The target is an HRDC domain-containing protein from the Chryseobacterium group. The site is a largely acidic surface formed by helices and a connecting loop, and the binder is an antibody Fv. Every structure and binding outcome described here is computed, and none has been measured.

Target sequence: MKVKVFQIRISEEFLTADQNAINDFLEENDVMNTNSKLIEDEMNYWSVLISYQEKKSKPVSSKAVPISEEELSEEEMIIYNKLKDWRSEKAKESQLPAYIIFHNAHLLSIAKQKPSNLEDLEQINGLGKSKTEKYGTEIIEVLENA

Starting design: VH: EVQLVESGGGLVQPGKSLKLSCEASGFNINDKAMHWVRQAPGRGLESVAYISNYGSTTKYADAVKGRFTVSRDNAKNLLFLQMNILKSEDTAMYYCARETRSLQYWGQGTMVTVSS VL: DIQMTQSPSSLPASLGDRVTINCQASQDVSNSLNWYQQKPGKAPKLLIYYKNNLADGVPSRFSGSGSGRDSSFTISSLESEDIGSYYCQQSRTSIVTFGPGTKLEIK

A model of the two together, with the target as the first chain:
Amino acid sequence: MKVKVFQIRISEEFLTADQNAINDFLEENDVMNTNSKLIEDEMNYWSVLISYQEKKSKPVSSKAVPISEEELSEEEMIIYNKLKDWRSEKAKESQLPAYIIFHNAHLLSIAKQKPSNLEDLEQINGLGKSKTEKYGTEIIEVLENA
Amino acid sequence: EVQLVESGGGLVQPGKSLKLSCEASGFNINDKAMHWVRQAPGRGLESVAYISNYGSTTKYADAVKGRFTVSRDNAKNLLFLQMNILKSEDTAMYYCARETRSLQYWGQGTMVTVSS
Amino acid sequence: DIQMTQSPSSLPASLGDRVTINCQASQDVSNSLNWYQQKPGKAPKLLIYYKNNLADGVPSRFSGSGSGRDSSFTISSLESEDIGSYYCQQSRTSIVTFGPGTKLEIK
């Protein structure tokens, strides 16, 4: 296990470059843990401590990899299961297959990100404005009751 | 019981800085989005800033972009608003609020007066 | 930002009256529209969330409705404790927007 520290400066001039540097590092390594703290100074920045292990294979893919159930914490898994229960009820009410309501991948992303409003929900990959308008407030209610 | 308590308000000259704090009790803020909302004397409510439950997303009203920074310390149950380059139009009561389905829990507010 | 309008700006009414306050958003906010009461010197209090749901502990004389960009808030029979200012608010976006407020006064 190795550690590395990044600074992500909060300014128009540096933010993109600093984010790119940490993102490249995350693609090249298996990350075990991250810790971050906002440092308030003349220029505010995130200090990010990453615990990692080097990958043996080359970093081949910048492709999005779907979130799996194994990546969820206990709290995230509880939310995911409540979202699946909600989807099952909606599927019965609508007489539709569950995957037409939402794919498992969508529910995993929702459980991970815990969007607070419809704008944030819309930003989840693969969610369209139509599903957000149709189900979004119910999803937020499930998250708030979890 | 759920409580939010703002502090750090006061009288300050234009161009100066002030940092507001909001202390939460009766709940853990780390799983809740938080807001700063202000109200100028005799005026309506105006949103100032938003921070997501993990702090990965922040948003600001146009009037304060580039001058104000919202942050959180989830381990200490604290929310902050750093206000730089203060203007007379920033004079207001500042509230912190917790989003549950909407803004159900509010603090009592802390008054900020920007005057020469 | 989503702009919110609200009418009337001031509303004198008698005890027992049915009171209605209207709100319009500059764009569709889906069901993400809420109503607040504010007493002088106090923080706002949530009354209605997501257009038509009563917040916990709110009397059933309060109700909300709406479709699209239009929403309304109703007090079925006005009581003396209902004096204050009322605000609609959209929560579809991370930066929320409040209406300009309606001051409710009892004659």

Residues are numbered sequentially along each chain, not by an antibody numbering scheme. At the start, heavy Tyr50 hydrogen-bonds to target Asp120, heavy Glu99 rests against target Ser116, and heavy Arg101 forms a salt bridge with target Glu141. Light Arg92, Thr93 and Ser94 gather around target Glu119. Light Tyr50 lies against target Thr137, and light Asp28 sits near the similarly charged target Glu133.

Round 1 tries heavy Y50Q in CDR-H2, and predicted affinity falls. The tyrosine hydrogen-bonds to target Asp120, whereas glutamine only grazes target Ser116 and Asn117. Light Ser94 also loses its bond to that aspartate. A new hydrogen bond from heavy Asn53 to the backbone of target Lys114 apparently cannot compensate, and the starting design is kept.

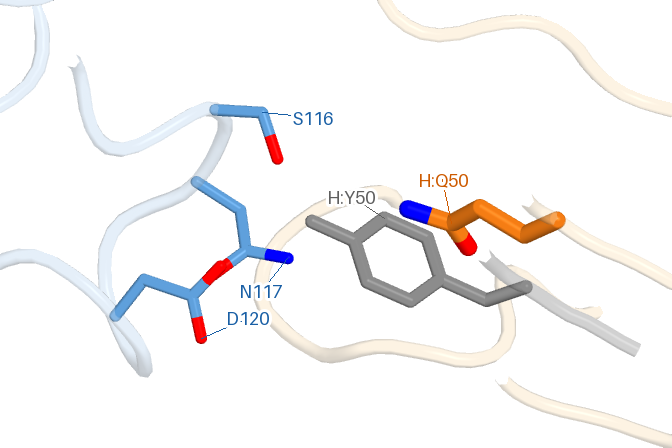
Heavy Y50Q, with the old side chain in gray, the new one in orange, and target Ser116, Asn117 and Asp120 in blue. The close-ups each come from a single predicted structure, whose polar contacts are dashed; the text follows the consensus of the predictions, so the two can differ.

Round 2 tries light R92Y in CDR-L3, and predicted affinity rises. Arginine forms salt bridges with target Glu122 and Glu133. Tyrosine gives these up but hydrogen-bonds to Glu122, keeps the packing against target Leu118 and the backbone pairing with target Glu119, and extends that pairing to Leu118. Light Ser30 also gains a hydrogen bond to the backbone of target Glu133. An aromatic ring may seat this loop better than a flexible positive charge does, even on an acidic surface. This becomes the best design so far.

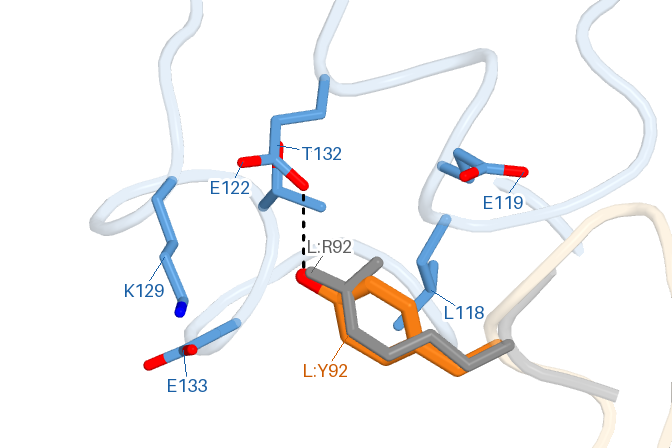
Light R92Y beside target Leu118, Glu119, Glu122, Lys129, Thr132 and Glu133.

In round 3, the neighboring mutation light S91D lowers predicted affinity sharply. Serine makes only marginal contact with target Asn117, and the aspartate variant cannot be placed reliably on the target. Extra negative charge near an acidic site is a plausible cause, though there are no contacts to confirm it. Serine stays.

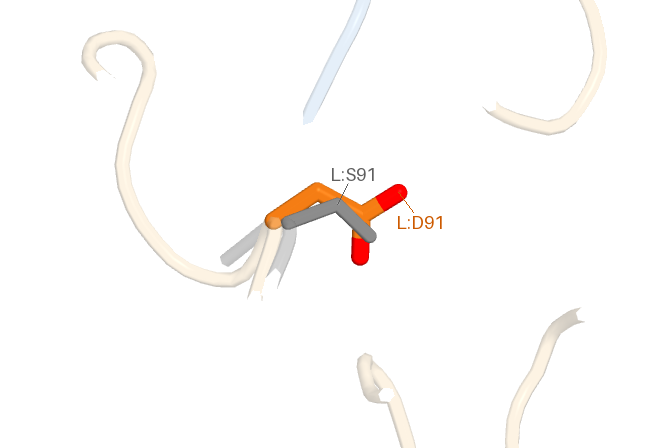
Light S91D laid onto the earlier design's pose, with no target residue close enough to draw.

Heavy A33L, in CDR-H1, brings a large fall in predicted affinity in round 4. Alanine just brushes target Ser116, and with leucine no dependable binding arrangement emerges. The larger side chain may not fit beside the target's loop: a faint contact need not mean there is room to fill. The mutation is dropped.

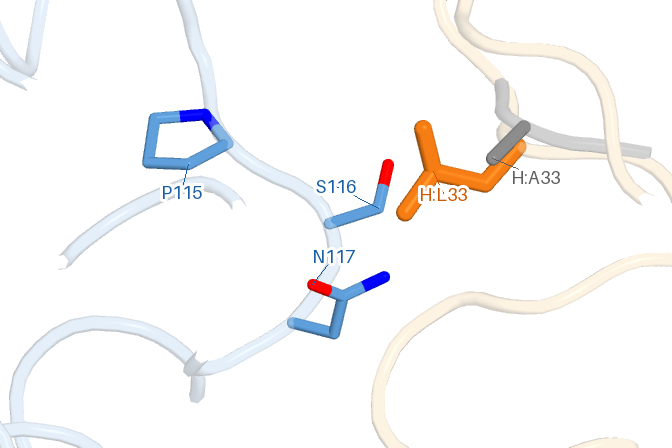
Heavy A33L laid onto the earlier design's pose, near target Pro115, Ser116 and Asn117.

Round 5 tests heavy Y50T, and predicted affinity falls steeply. The variant's position on the target is too uncertain to assign contacts. Together with the glutamine result, this suggests that tyrosine's long, rigid ring is needed to carry a hydroxyl to target Asp120, and that a shorter polar residue is no substitute. Tyrosine remains.

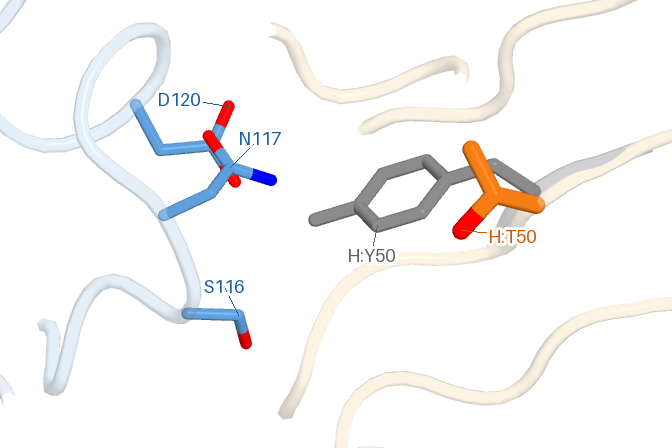
Heavy Y50T superimposed on the earlier design's pose, with target Ser116, Asn117 and Asp120.

Predicted affinity rises in round 6 with heavy E99Q, in CDR-H3. Glutamine touches target Ser116 less than glutamate does, but heavy Asn53 gains a hydrogen bond to the backbone of target Lys114, and heavy Arg101 gains one to target Asn145. Removing a negative charge while keeping nearly the same shape probably helps the heavy chain settle against the acidic site. The mutation joins light R92Y in the best design so far.

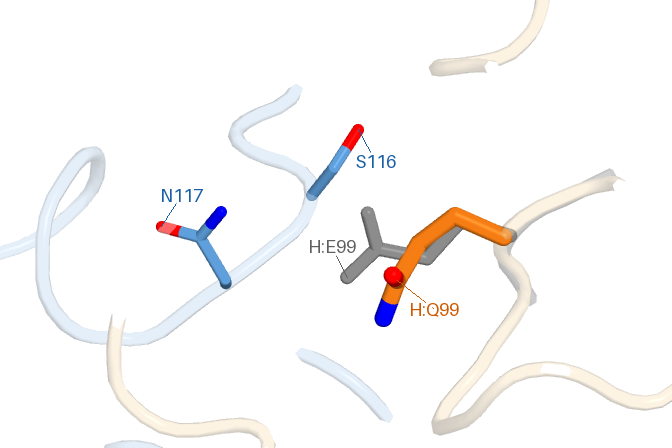
Heavy E99Q next to target Ser116 and Asn117.

Round 7 introduces light N53K in CDR-L2, which leaves predicted affinity about the same. Asparagine has no consistent target contact, while lysine forms a salt bridge with target Glu141, and light Ser30 now packs against target Glu133. However, heavy Arg101 loses its contacts with target Glu144 and Asn145. The gains and losses seem to cancel, and the mutation is not kept.

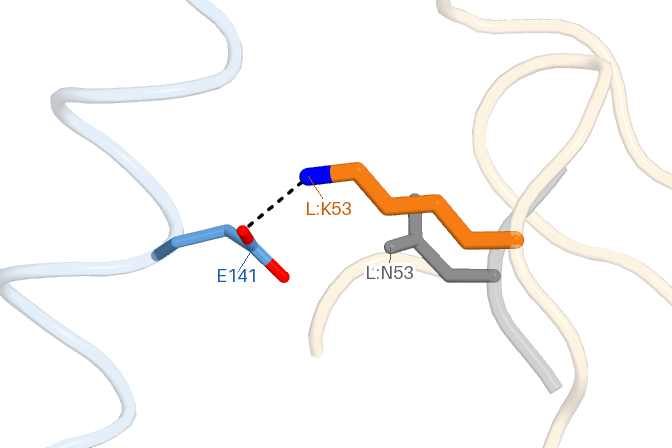
Light N53K with target Glu141.

With heavy T100N in round 8, predicted affinity drops markedly. This CDR-H3 threonine only skims target Ser116 and Glu144, whereas asparagine packs against Glu144, and heavy Arg101 adds a backbone hydrogen bond to that residue. In exchange, the salt bridge from heavy Lys32 to target Glu144 disappears, as do the hydrogen bonds from heavy Arg101 to target Asn145 and from light Ser30 to target Glu133. The closer local contact appears to disturb the wider interface, and threonine is retained.

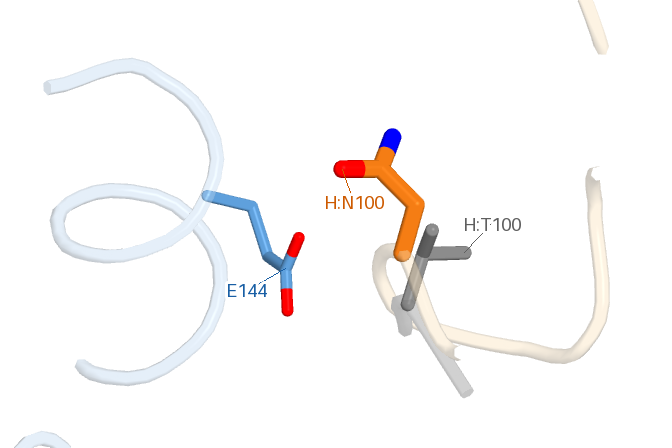
Heavy T100N with target Glu144.

Round 9 brings heavy N53R in CDR-H2, and predicted affinity holds roughly steady. Arginine preserves asparagine's hydrogen bond to the backbone of target Lys114, packs against that residue, and hydrogen-bonds to target Ser116. The contacts do not explain why these additions bring no benefit. The best design so far keeps asparagine.

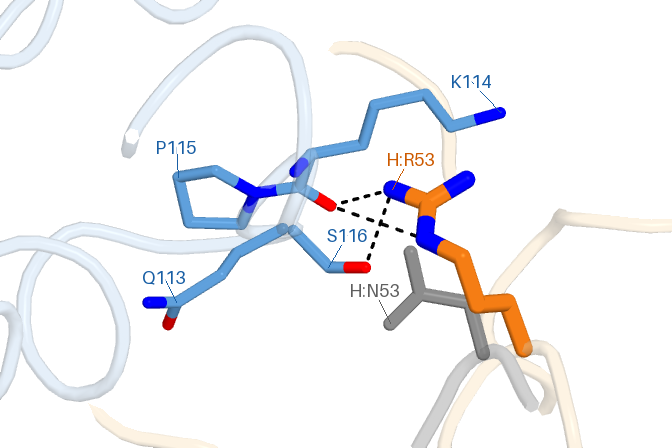
Heavy N53R alongside target Gln113, Lys114, Pro115 and Ser116.

In round 10, heavy Q99T lowers predicted affinity. Both side chains lightly touch target Ser116, and threonine also grazes target Glu144. Heavy Tyr50 gains a hydrogen bond to target Ser116 and light Ser30 packs against target Glu133, but heavy Arg101 loses its bond to target Asn145. Being uncharged is therefore not enough at this position, and glutamine's length may help support the loop. Glutamine stays.

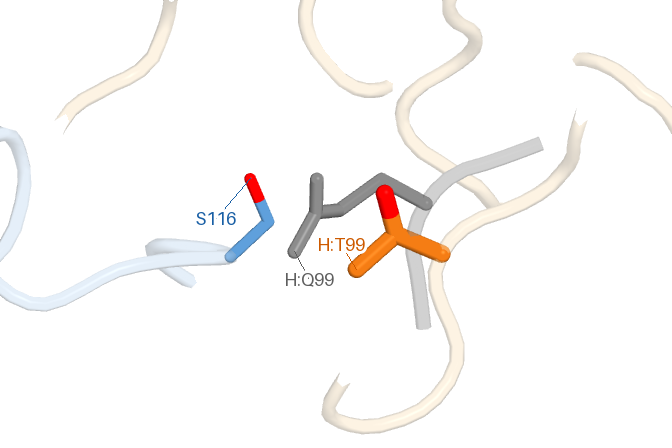
Heavy Q99T near target Ser116.

Light S30H, in CDR-L1, sends predicted affinity far down in round 11. Serine hydrogen-bonds to the backbone of target Glu133, while histidine merely leans against that residue. Light Tyr92 also loses its packing with target Glu119, so the bulkier ring may be nudging the light chain out of place. The mutation is discarded.

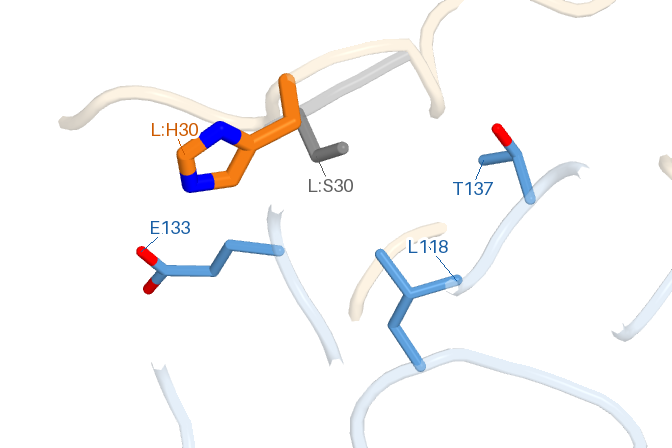
Light S30H among target Leu118, Glu133 and Thr137.

Round 12 tests light Y92N, and the fall in predicted affinity is large. Tyrosine packs against target Leu118 and Glu119, pairs with the Glu119 backbone, and hydrogen-bonds to target Glu122. Asparagine yields no trustworthy model of the complex. Arginine and tyrosine can both cover the leucine and reach Glu122, and asparagine is probably too short to do so. Tyrosine is kept.

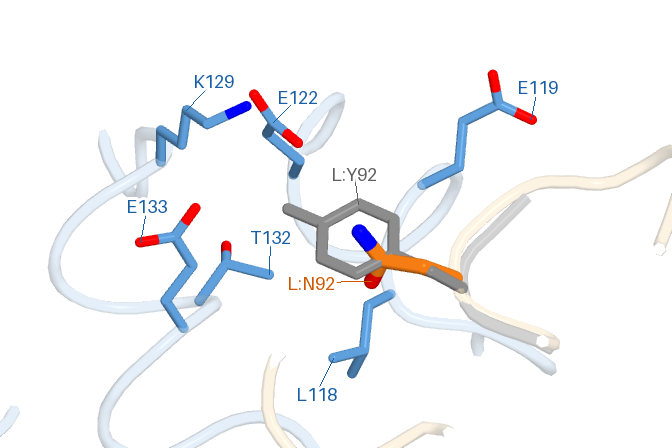
Light Y92N laid onto the earlier design's pose, with target Leu118, Glu119, Glu122, Lys129, Thr132 and Glu133.

Predicted affinity falls with heavy R101K in round 13. In CDR-H3, arginine lies against target Glu141 and Glu144, forms a salt bridge with Glu141, and hydrogen-bonds to target Asn145. Lysine retains only the packing against Glu144. Since the charge is the same, the difference likely comes from arginine's broad guanidinium group, which can engage several partners at once. Arginine remains.

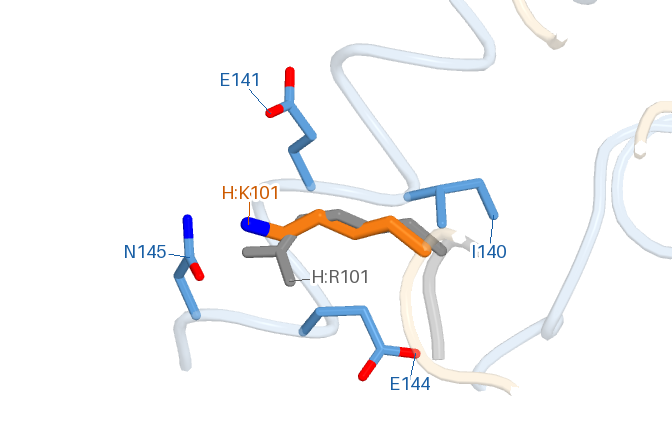
Heavy R101K facing target Ile140, Glu141, Glu144 and Asn145.

Round 14 introduces heavy S52K in CDR-H2, which raises predicted affinity. Serine makes no lasting target contact, whereas lysine hydrogen-bonds to the backbone of target Gln113 and Lys114, presumably because it is long enough to reach their carbonyls. Heavy Tyr50 gains a hydrogen bond to target Ser116, heavy Tyr54 packs against target Lys114, and light Ser30 packs against target Glu133. Heavy Arg101 gives up its packing with target Glu144. The mutation is carried forward.

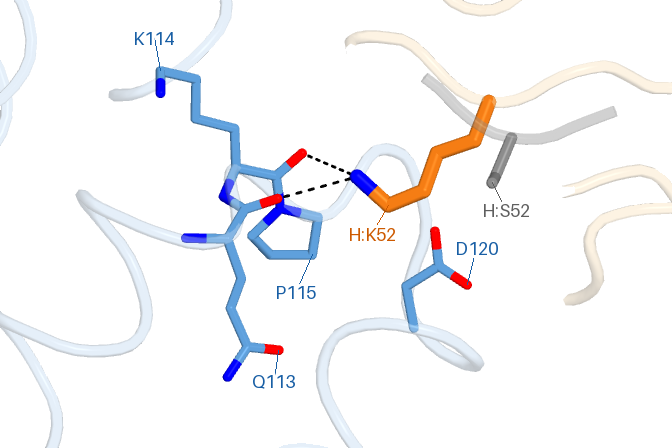
Heavy S52K beside target Gln113, Lys114, Pro115 and Asp120.

The best design overall combines light R92Y, heavy E99Q and heavy S52K. Its predicted affinity is far above that of the starting design, and its interface is modelled with confidence.

Final design: VH: EVQLVESGGGLVQPGKSLKLSCEASGFNINDKAMHWVRQAPGRGLESVAYIKNYGSTTKYADAVKGRFTVSRDNAKNLLFLQMNILKSEDTAMYYCARQTRSLQYWGQGTMVTVSS VL: DIQMTQSPSSLPASLGDRVTINCQASQDVSNSLNWYQQKPGKAPKLLIYYKNNLADGVPSRFSGSGSGRDSSFTISSLESEDIGSYYCQQSYTSIVTFGPGTKLEIK

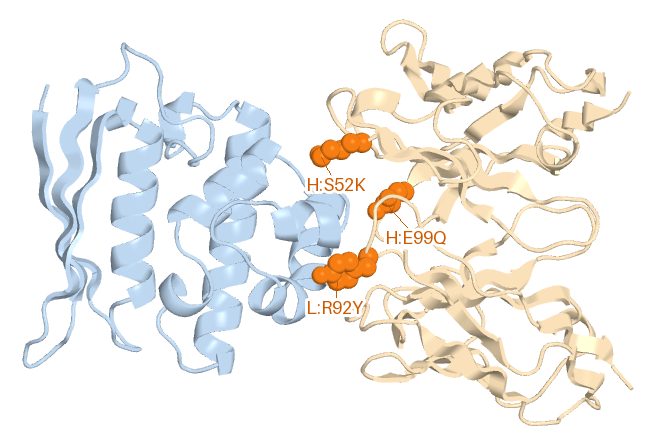
The whole final complex, with the target in pale blue, the binder in pale orange, and the side chains that differ from the start as orange spheres.

Against this target, the predictions favor a binder that combines hydrogen bonds to the target's backbone with well-placed aromatic and basic side chains. On the light chain, that means Tyr92 against target Leu118, Glu119 and Glu122, and a small Ser30 at the backbone of target Glu133. On the heavy chain, it means Tyr50 reaching target Ser116 and Asp120, a long Lys52 reaching the backbone of target Gln113 and Lys114, and Arg101 spanning target Glu141 and Asn145. Neutral heavy Gln99, which bonds to the backbone of target Ser116 in the final model, is preferred over glutamate or threonine. Heavy Lys32 and Lys59 supply salt bridges to target Glu144 and Glu119, respectively, though neither lysine is tested by mutation.

The predictions disfavor short polar replacements for heavy Tyr50 or light Tyr92, more bulk at heavy Ala33 or light Ser30, an acid at light Ser91, asparagine in place of heavy Thr100, and lysine in place of heavy Arg101. Although the site is acidic, added positive charge does not reliably raise predicted affinity, so each new contact is best weighed against what it displaces elsewhere.